# Reshaping a minibinder against a SipL SPOCS domain-containing protein

The binder covered a largely hydrophobic surface on a SipL SPOCS domain-containing protein from Erysipelotrichales. Strands supplied tyrosines, leucines and an arginine, a loop presented a leucine and a phenylalanine, and a helix bordered the patch.

Target sequence: MGDMMILTDHEVKTCLVYVLTPILQKYSIEIKEAHLAIHDVIELNAIVAYQDRIIDLATTFTIGYKDHKLCFDNMKGKVEYLFLQLNVVSVLQQLIHDDHFVVHNNSCYYKIDLPIQELTIEDEHLCISLKE

Starting binder, a helical design of 86 residues: MTEYQRHIKETKNDPFFLMLANIVIAQIKALSDDEKREAFRFHRDVRRNEGDLRTKAQQLVFLRMLRAEIIDVVGDEDEEELAAAQ

Here is the predicted structure of the unmutated complex.
């Protein structure tokens, strides 16, 4: 039986944070604030702490699920630390070294087993079709 | 050693700051010469946490690193100011 779920911006933010918890804990990243909006792409604005350093993040991406991976595609955006403004993909590529989290071009792939058959954006909502 | 000089030394030995600084410098080096000049001026003129000596030290270290990488474009701009941090 494959159920369909339609998630609001708040629900997507909550689920995404929960799913990313292992990587956040591995790198000692604390989310101070996060705002997520669903348009034709996902827009995420967050303030995080890394080793007691405050980092501002503003990024857009599309999201999917395939082959046991969450896929964050067409990532664009900036990371701001103090006076420095950096490309988000470049920061992720330099900072993250994990077998389950791979950065390639402007995409990120997070290896995780979820009961998801398909994950799409329709009419500014995230639609999740579940596996049985 | 002054507090300011201590922060400069600490910044030069901060792997995270240096990693981010090098990412920004690479981004700037990909720009046109006019855009490089604007980027240099922007980073010279940014006044974040003006009473904070640590942030000022971080800004100076970054600016010296950037200037060294684009010296052919920015020349000797603010050489006195950058050298005064010694």
């Amino acid at each position: 039986m494959g159920d369909m779920m339609i998630l609001t911006d708040h629900e997507v933010k909550t689920c995404l944070v929960y799913v990313l918890t292992p990587i956040l804990q591995k790198y000692s990243i604390e989310i101070k604030e996060a705002h997520l909006a669903i348009h034709d792409v996902i827009e995420l604005n967050a303030i995080v702490a890394y080793q007691d350093r405050i980092i501002d993040l503003a990024t857009t991406f599309t999201i999917g699920y395939k082959d046991h991976k969450l896929c964050f595609d067409n990532m664009k955006g900036k990371v701001e630390y103090l006076f420095l403004q950096l490309n988000v993909v470049s920061v992720l590529q330099q900072l993250i070294h994990d077998d389950h989290f791979v950065v390639h071009n402007n995409s990120c792939y997070y290896k995780i087993d979820l009961p998801i058959q398909e994950l799409t954006i329709e009419d500014e909502h995230l639609c999740i079709s579940l596996k049985e | 050693m002054t507090e300011y000089q201590r922060h400069i030394k600490e910044t030069k030995n901060d792997p995270f700051f240096l990693m981010l600084a090098n990412i920004v410098i690479a981004q700037i080096k990909a720009l046109s010469d006019d855009e490089k000049r604007e980027a240099f001026r922007f980073h010279r003129d940014v006044r974040r946490n003006e009473g904070d000596l640590r942030t000022k030290a971080q800004q100076l270290v970054f600016l010296r690193m950037l200037r060294a990488e684009i010296i052919d474009v920015v020349g000797d701009e603010d050489e006195e100011e950058l050298a005064a941090a010694q």

All structures and effects on binding were computed, so they are presumably sensible estimates but not measurements. Each step made swaps in the template, the best design up to that point, and was judged against it. Swapped residues always belong to the binder.

## Step 1: F16→D/Q27→H

F16→D/Q27→H was predicted to be highly damaging. Binder F16 had rested against target Y50, R53, I55 and Y81, while binder Q27 hydrogen-bonded to the backbone of target N87. The variant could not be placed reliably. A small, charged aspartate probably suited the aromatic patch poorly, though histidine may also have broken the hydrogen bond.

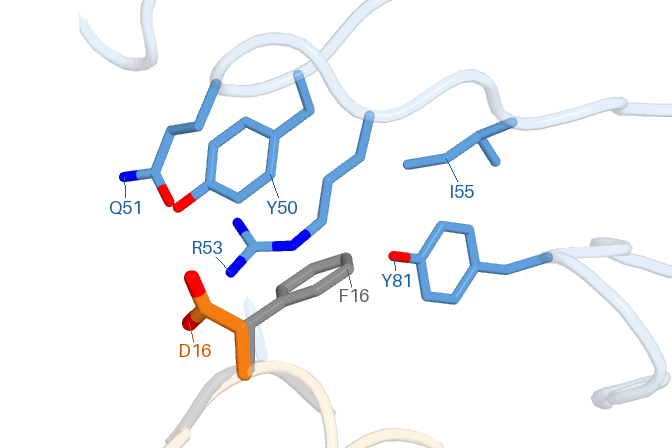
F16→D laid onto the template's pose near target Y50, R53, I55 and Y81, with the old side chain gray, the new one orange and target residues blue. Each close-up shows one of several predicted models, with close polar atoms joined by dashes; the description keeps to bonds found in a majority of the models.

## Step 2: F17→M/R48→Q

F17→M/R48→Q was predicted to be harmless, but offered no gain and was not kept. Methionine preserved the contacts of binder F17 with target F83 and L84. Glutamine gave up all those of binder R48, including a salt bridge to target E80 and a hydrogen bond to the backbone of target L82, suggesting that these were dispensable.

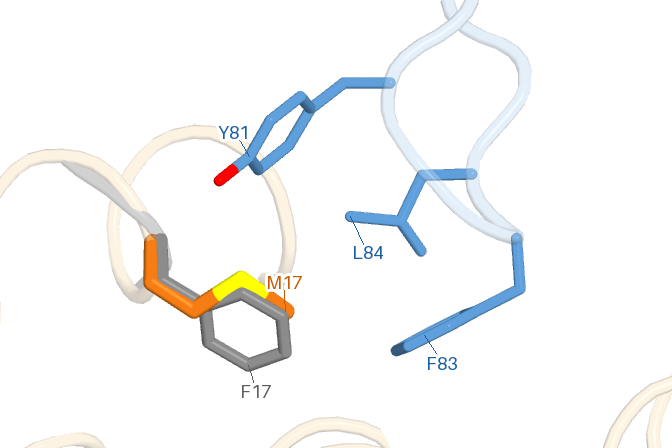
F17→M beside target Y81, F83 and L84.

## Step 3: D14→K/Q59→S

D14→K/Q59→S scored far below the template. Binder D14 had formed a salt bridge with target R53, and binder Q59 had leaned on target F83. No dependable pose emerged, but lysine would put a positive charge beside the arginine, and serine might be too short to reach the ring.

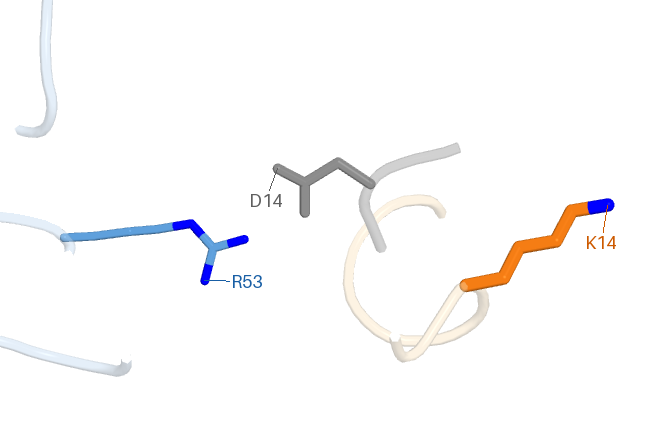
D14→K superimposed on the template's pose beside target R53.

## Step 4: T55→A/Q58→E

T55→A/Q58→E was predicted to be harmful. Binder position 55 only grazed target L82 and F83 with either side chain. Binder Q58 had packed against those two residues, whereas glutamate turned to target Y81 and hydrogen-bonded to it. Binder F16, F17 and L20 lost touch with target Y81, F83 and V91, respectively, which may have outweighed the new bond.

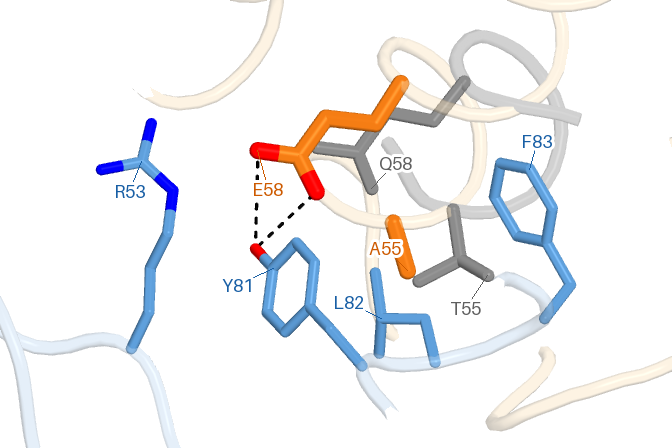
T55→A/Q58→E with target R53, Y81, L82 and F83.

## Step 5: L20→M/A83→Q

L20→M/A83→Q scored far above the starting design and became the template. Methionine met the same target residues as leucine, Y81, L86 and V91, while binder position 83 made no lasting contact before or after. Binder F17 gained target L82, binder F16 lost target I55, and binder R48 lost its backbone hydrogen bond and its contact with target F83.

These shifts do not explain so large a gain. Flexible, unbranched methionine may have fitted the hydrophobic surface better, but neither swap was tested alone.

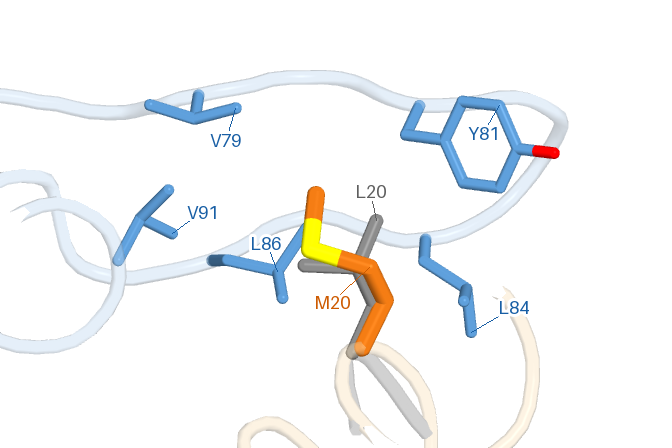
L20→M among target V79, Y81, L84, L86 and V91.

## Step 6: D14→P/F16→L

D14→P/F16→L was predicted to be very harmful, and left the binder's placement uncertain. Proline could not maintain the salt bridge to target R53. Leucine remained hydrophobic but lacked the flat ring that had lain against target Y50, R53 and Y81. Either loss could have been responsible.

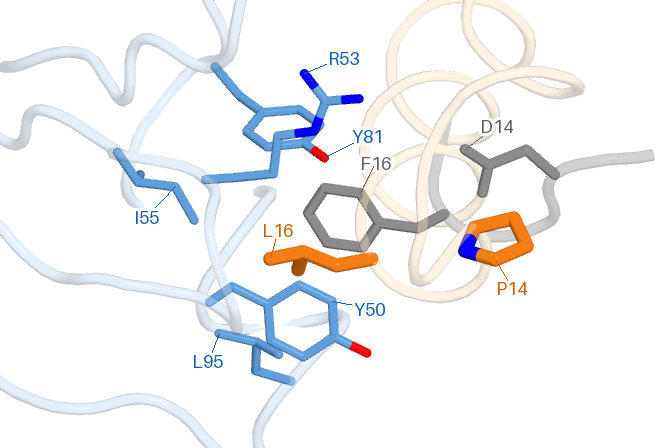
D14→P/F16→L near target Y50, R53, Y81 and L95.

## Step 7: F16→E/M19→L

With F16→E/M19→L, the design scored far below the template. Glutamate touched target Y50, Q51 and Y81 and hydrogen-bonded to the last, but no longer packed against target R53. Binder M19 had covered target Q94 and L95, whereas leucine merely brushed Q94. Binder R54 also came close to the like charge of target R53. The new polar bond apparently could not offset these changes.

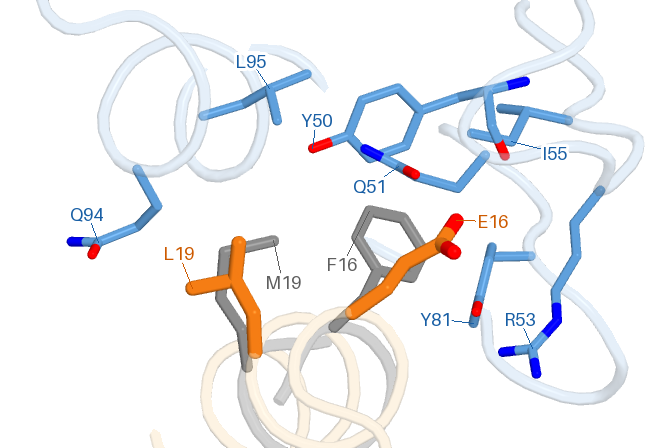
F16→E/M19→L with target Y50, Q51, R53, Y81, Q94 and L95.

## Step 8: F16→N/I23→V

F16→N/I23→V was predicted to be severely damaging, with no trustworthy pose. Binder I23 had spanned target L86 on a strand and S90, V91 and Q94 on the target's helix. The shorter valine may have bridged them less fully, while asparagine offered the target's tyrosines a small polar group in place of a ring.

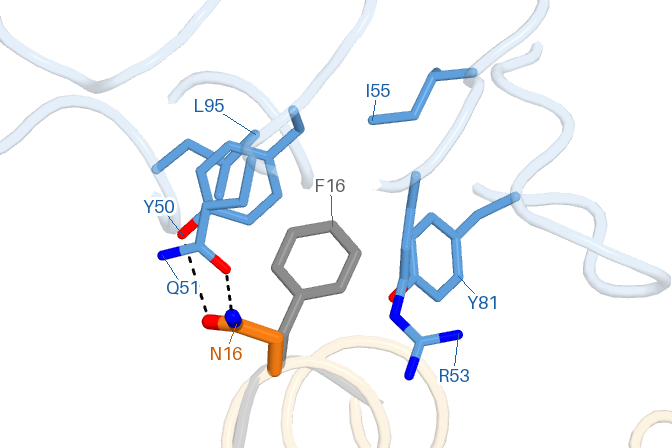
F16→N facing target Y50, R53 and Y81.

## Step 9: A21→Y/F62→W

A21→Y/F62→W scored far below the template. Binder A21 had sat at the edge of target L84, and binder F62 had pressed against target F83 and L84. Both swaps added bulk around the same leucine, so crowding is plausible, although the modelled complex was too uncertain to show it.

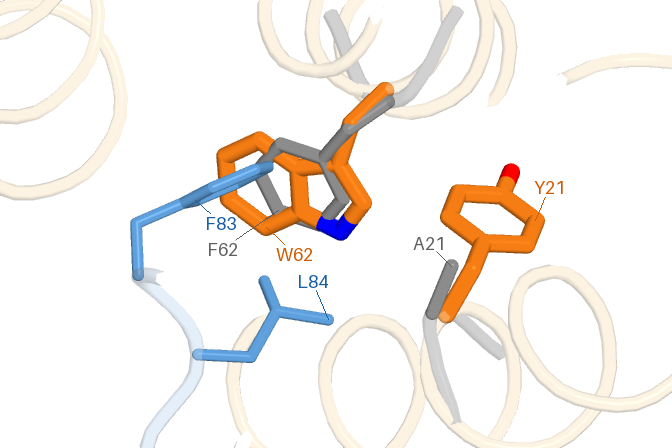
A21→Y/F62→W around target F83 and L84.

## Step 10: F16→Q/F62→W

The pair F16→Q/F62→W was predicted to be very harmful and yielded no convincing arrangement. Glutamine removed the aromatic face presented to target Y50, R53 and Y81, and tryptophan needed more room beside target F83 and L84. Packing may have suffered at either site.

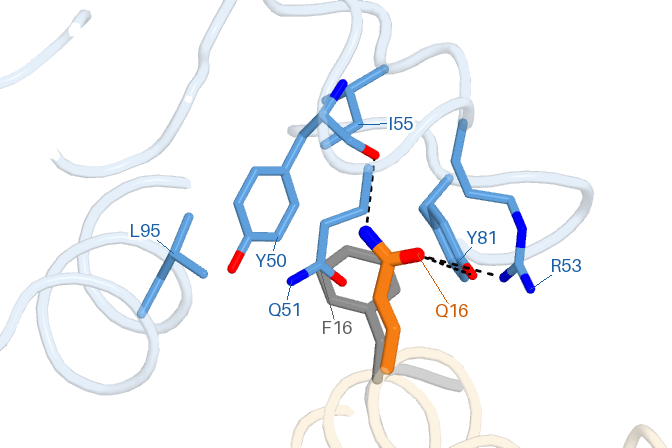
F16→Q near target Y50, Q51, R53 and Y81.

## Step 11: V24→G/E81→D

V24→G/E81→D was predicted to be tolerated, and the template stayed unchanged. Binder V24 had contacted target L84 and L86, while glycine only skimmed L86. Binder position 81 had no stable contact in either form. The valine's packing seemed to contribute little, even though glycine also tends to loosen a helix.

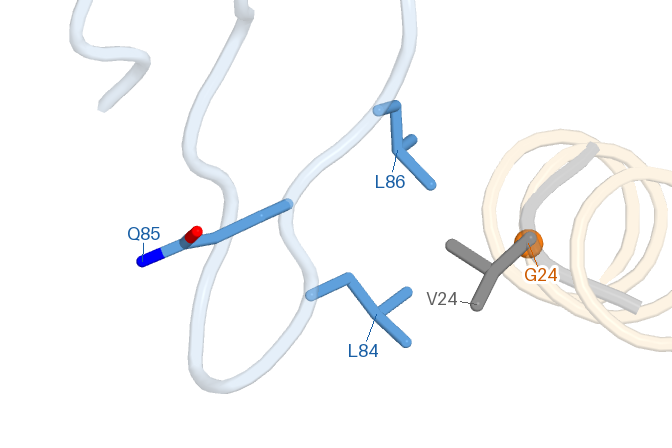
V24→G beside target L84, Q85 and L86.

## Step 12: M20→Q/Q58→F

M20→Q/Q58→F scored far below the template and had no reliable pose. Glutamine resembles methionine in length, but its amide would be costly to bury against target Y81, L86 and V91. A rigid ring may also have fitted poorly where binder Q58 had touched target F83.

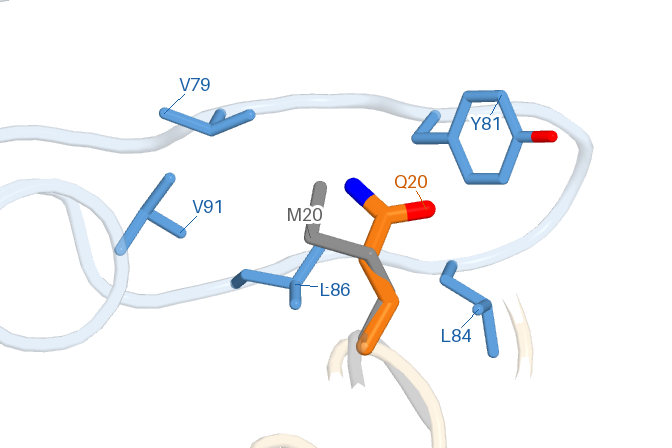
M20→Q laid onto the template's pose among target Y81, L84, L86 and V91.

## Step 13: M20→F/I23→R

M20→F/I23→R was predicted to be strongly damaging. Phenylalanine kept target Y81 and L86 and reached target V79, L84 and Q85, but left V91. Arginine held only target L86, abandoning the helix that isoleucine had touched. Binder Q27 also lost its hydrogen bonds to the backbone of target Q85 and N87. Wider contact along the strand apparently did not repay these losses.

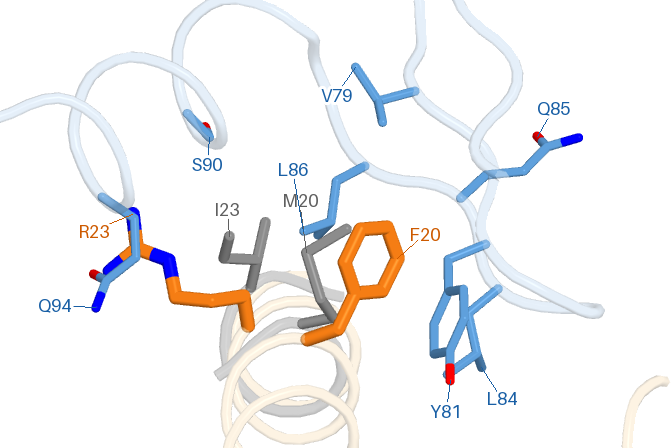
M20→F/I23→R with target V79, Y81, L84, L86, S90 and Q94.

## Step 14: F17→V/M20→A

The variant F17→V/M20→A scored far below the template. Binder F17 had lain against target L82 and F83, but valine only grazed target R53. Alanine touched target L84 and L86, without methionine's reach to target Y81 and V91. The whole binder shifted, and its V24 lost its packing and its Q27 the bond to target Q85. The smaller side chains probably left too much space to hold the original pose.

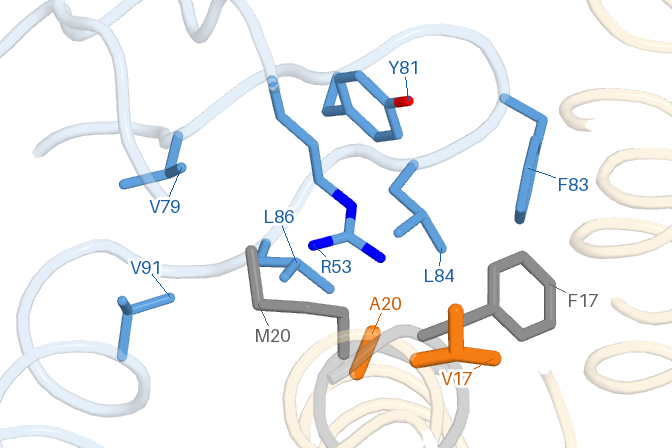
F17→V/M20→A near target R53, Y81, F83, L84, L86 and V91.

## Step 15: I23→Y/V24→I

I23→Y/V24→I was predicted to be very harmful, and the binding mode became unclear. Binder I23 had fitted between target L86 and the target's helix, with binder V24 alongside on target L84 and L86. Enlarging both neighbours may have overfilled this space.

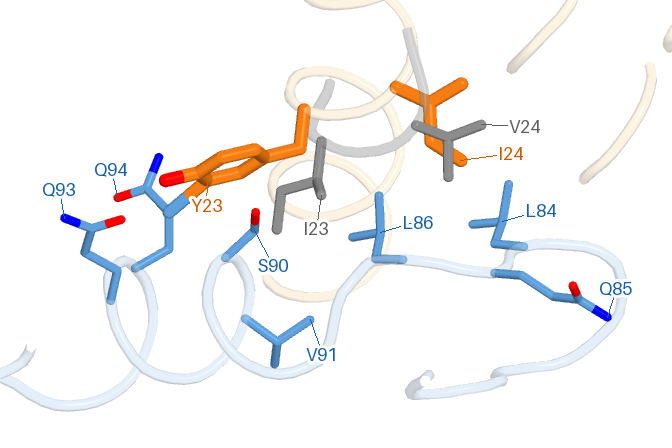
I23→Y/V24→I against target L84, L86, S90, V91 and Q94.

## Step 16: V24→G/V46→L

V24→G/V46→L was predicted to be advantageous, and both swaps joined the template. Glycine again gave up the packing against target L84 and L86. Binder V46 had made no consistent contact, but the longer leucine reached target F83. Since V24→G had been part of a neutral pair in step 11, this added hydrophobic contact was the likelier source of the gain.

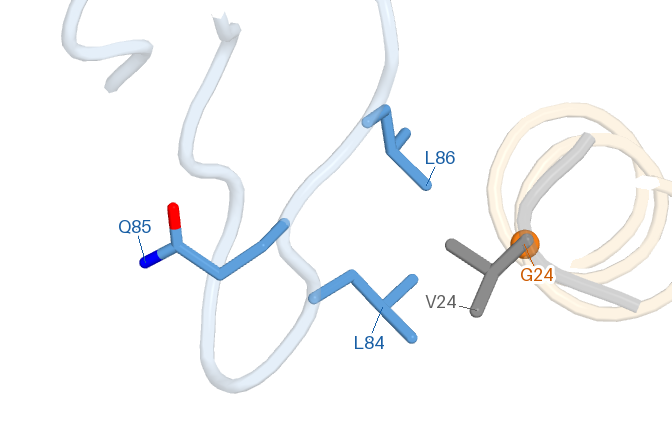
V24→G next to target L84, Q85 and L86.

## Step 17: M20→S/F62→K

M20→S/F62→K scored far below the new template and could not be positioned with confidence. Small, polar serine was unlikely to fill methionine's place against target Y81, L86 and V91. Lysine brought a charge to where a ring had covered target F83 and L84.

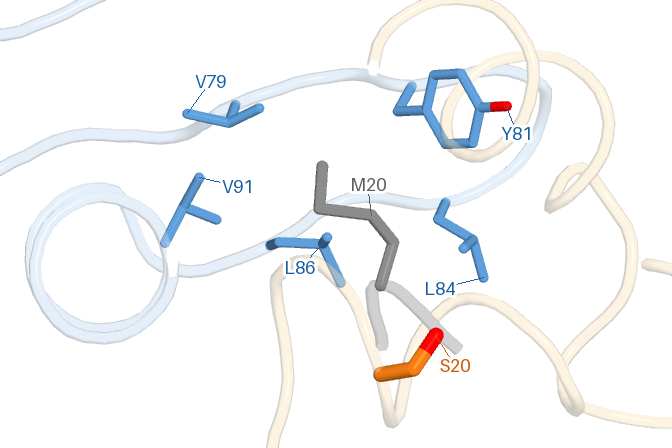
M20→S superimposed on the template's pose near target Y81, L86 and V91.

## Step 18: M19→L/Q59→I

M19→L/Q59→I scored about level with the template and was not carried forward. Leucine kept target Q94 but lost L95, isoleucine took over glutamine's contact with target F83, and binder H43 also reached that ring. The tolerance of M19→L here suggests that F16→E was the main liability in step 7.

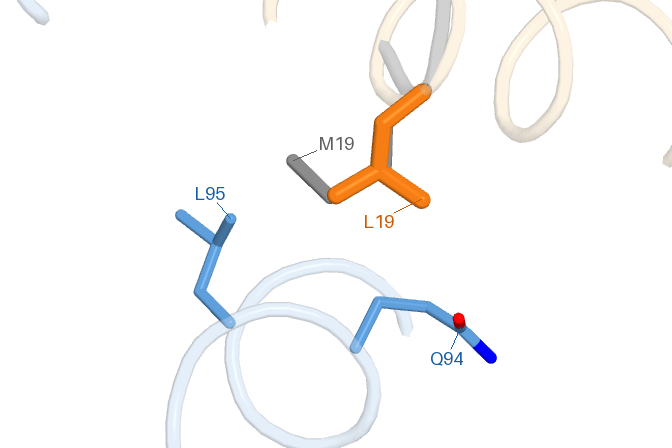
M19→L beside target Q94 and L95.

## Step 19: F16→T/I23→F

F16→T/I23→F was predicted to be highly damaging. Threonine retained target Y50 and R53 and hydrogen-bonded to target Q51, but lost target Y81 and L95. Phenylalanine at binder position 23 lost target S90, and binder M20 slipped off target V91, although binder M19 gained target Y50. Once more, a new hydrogen bond seemed a poor exchange for central packing.

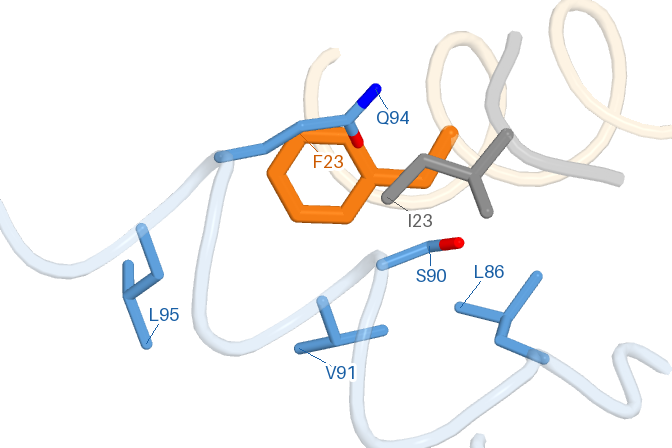
I23→F among target L86, S90, V91, Q94 and L95.

## The resulting design

The best design came from step 16 and carried L20→M/V24→G/V46→L/A83→Q. It scored far above the start, and its interface was predicted with confidence.

Final sequence: MTEYQRHIKETKNDPFFLMMANIGIAQIKALSDDEKREAFRFHRDLRRNEGDLRTKAQQLVFLRMLRAEIIDVVGDEDEEELQAAQ

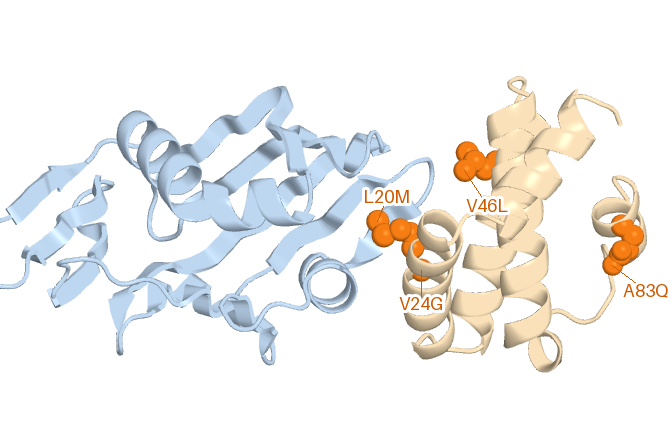
The final complex, with the target pale blue, the binder pale orange and side chains that differ from the start as orange spheres.

## What this target wants from a binder

The predictions favored closely fitted hydrophobic side chains along the binder's second helix: aromatic F16 against target Y50, R53, Y81 and L95, flexible M20 against target Y81, L86 and V91, and branched I23 between target L86 and the target's helix. They also favored surrounding target F83 with binder F17, L46 and F62, supported by binder Q58 and Q59. The best design retained acidic D14 opposite target R53, and its Q27 amide bonded to the backbone of target Q85 and N87.

There was room for methionine at binder position 17, leucine at 19, glycine at 24, glutamine at 48 and isoleucine at 59. Because swaps came in pairs, individual blame remains an inference. Still, the predictions argued against removing the binder's ring at 16 or its acid at 14, placing polar, tiny or aromatic residues at 20, resizing 23, and adding bulk or charge at 62. Above all, they favored preserving hydrophobic fit over trading it for a new hydrogen bond.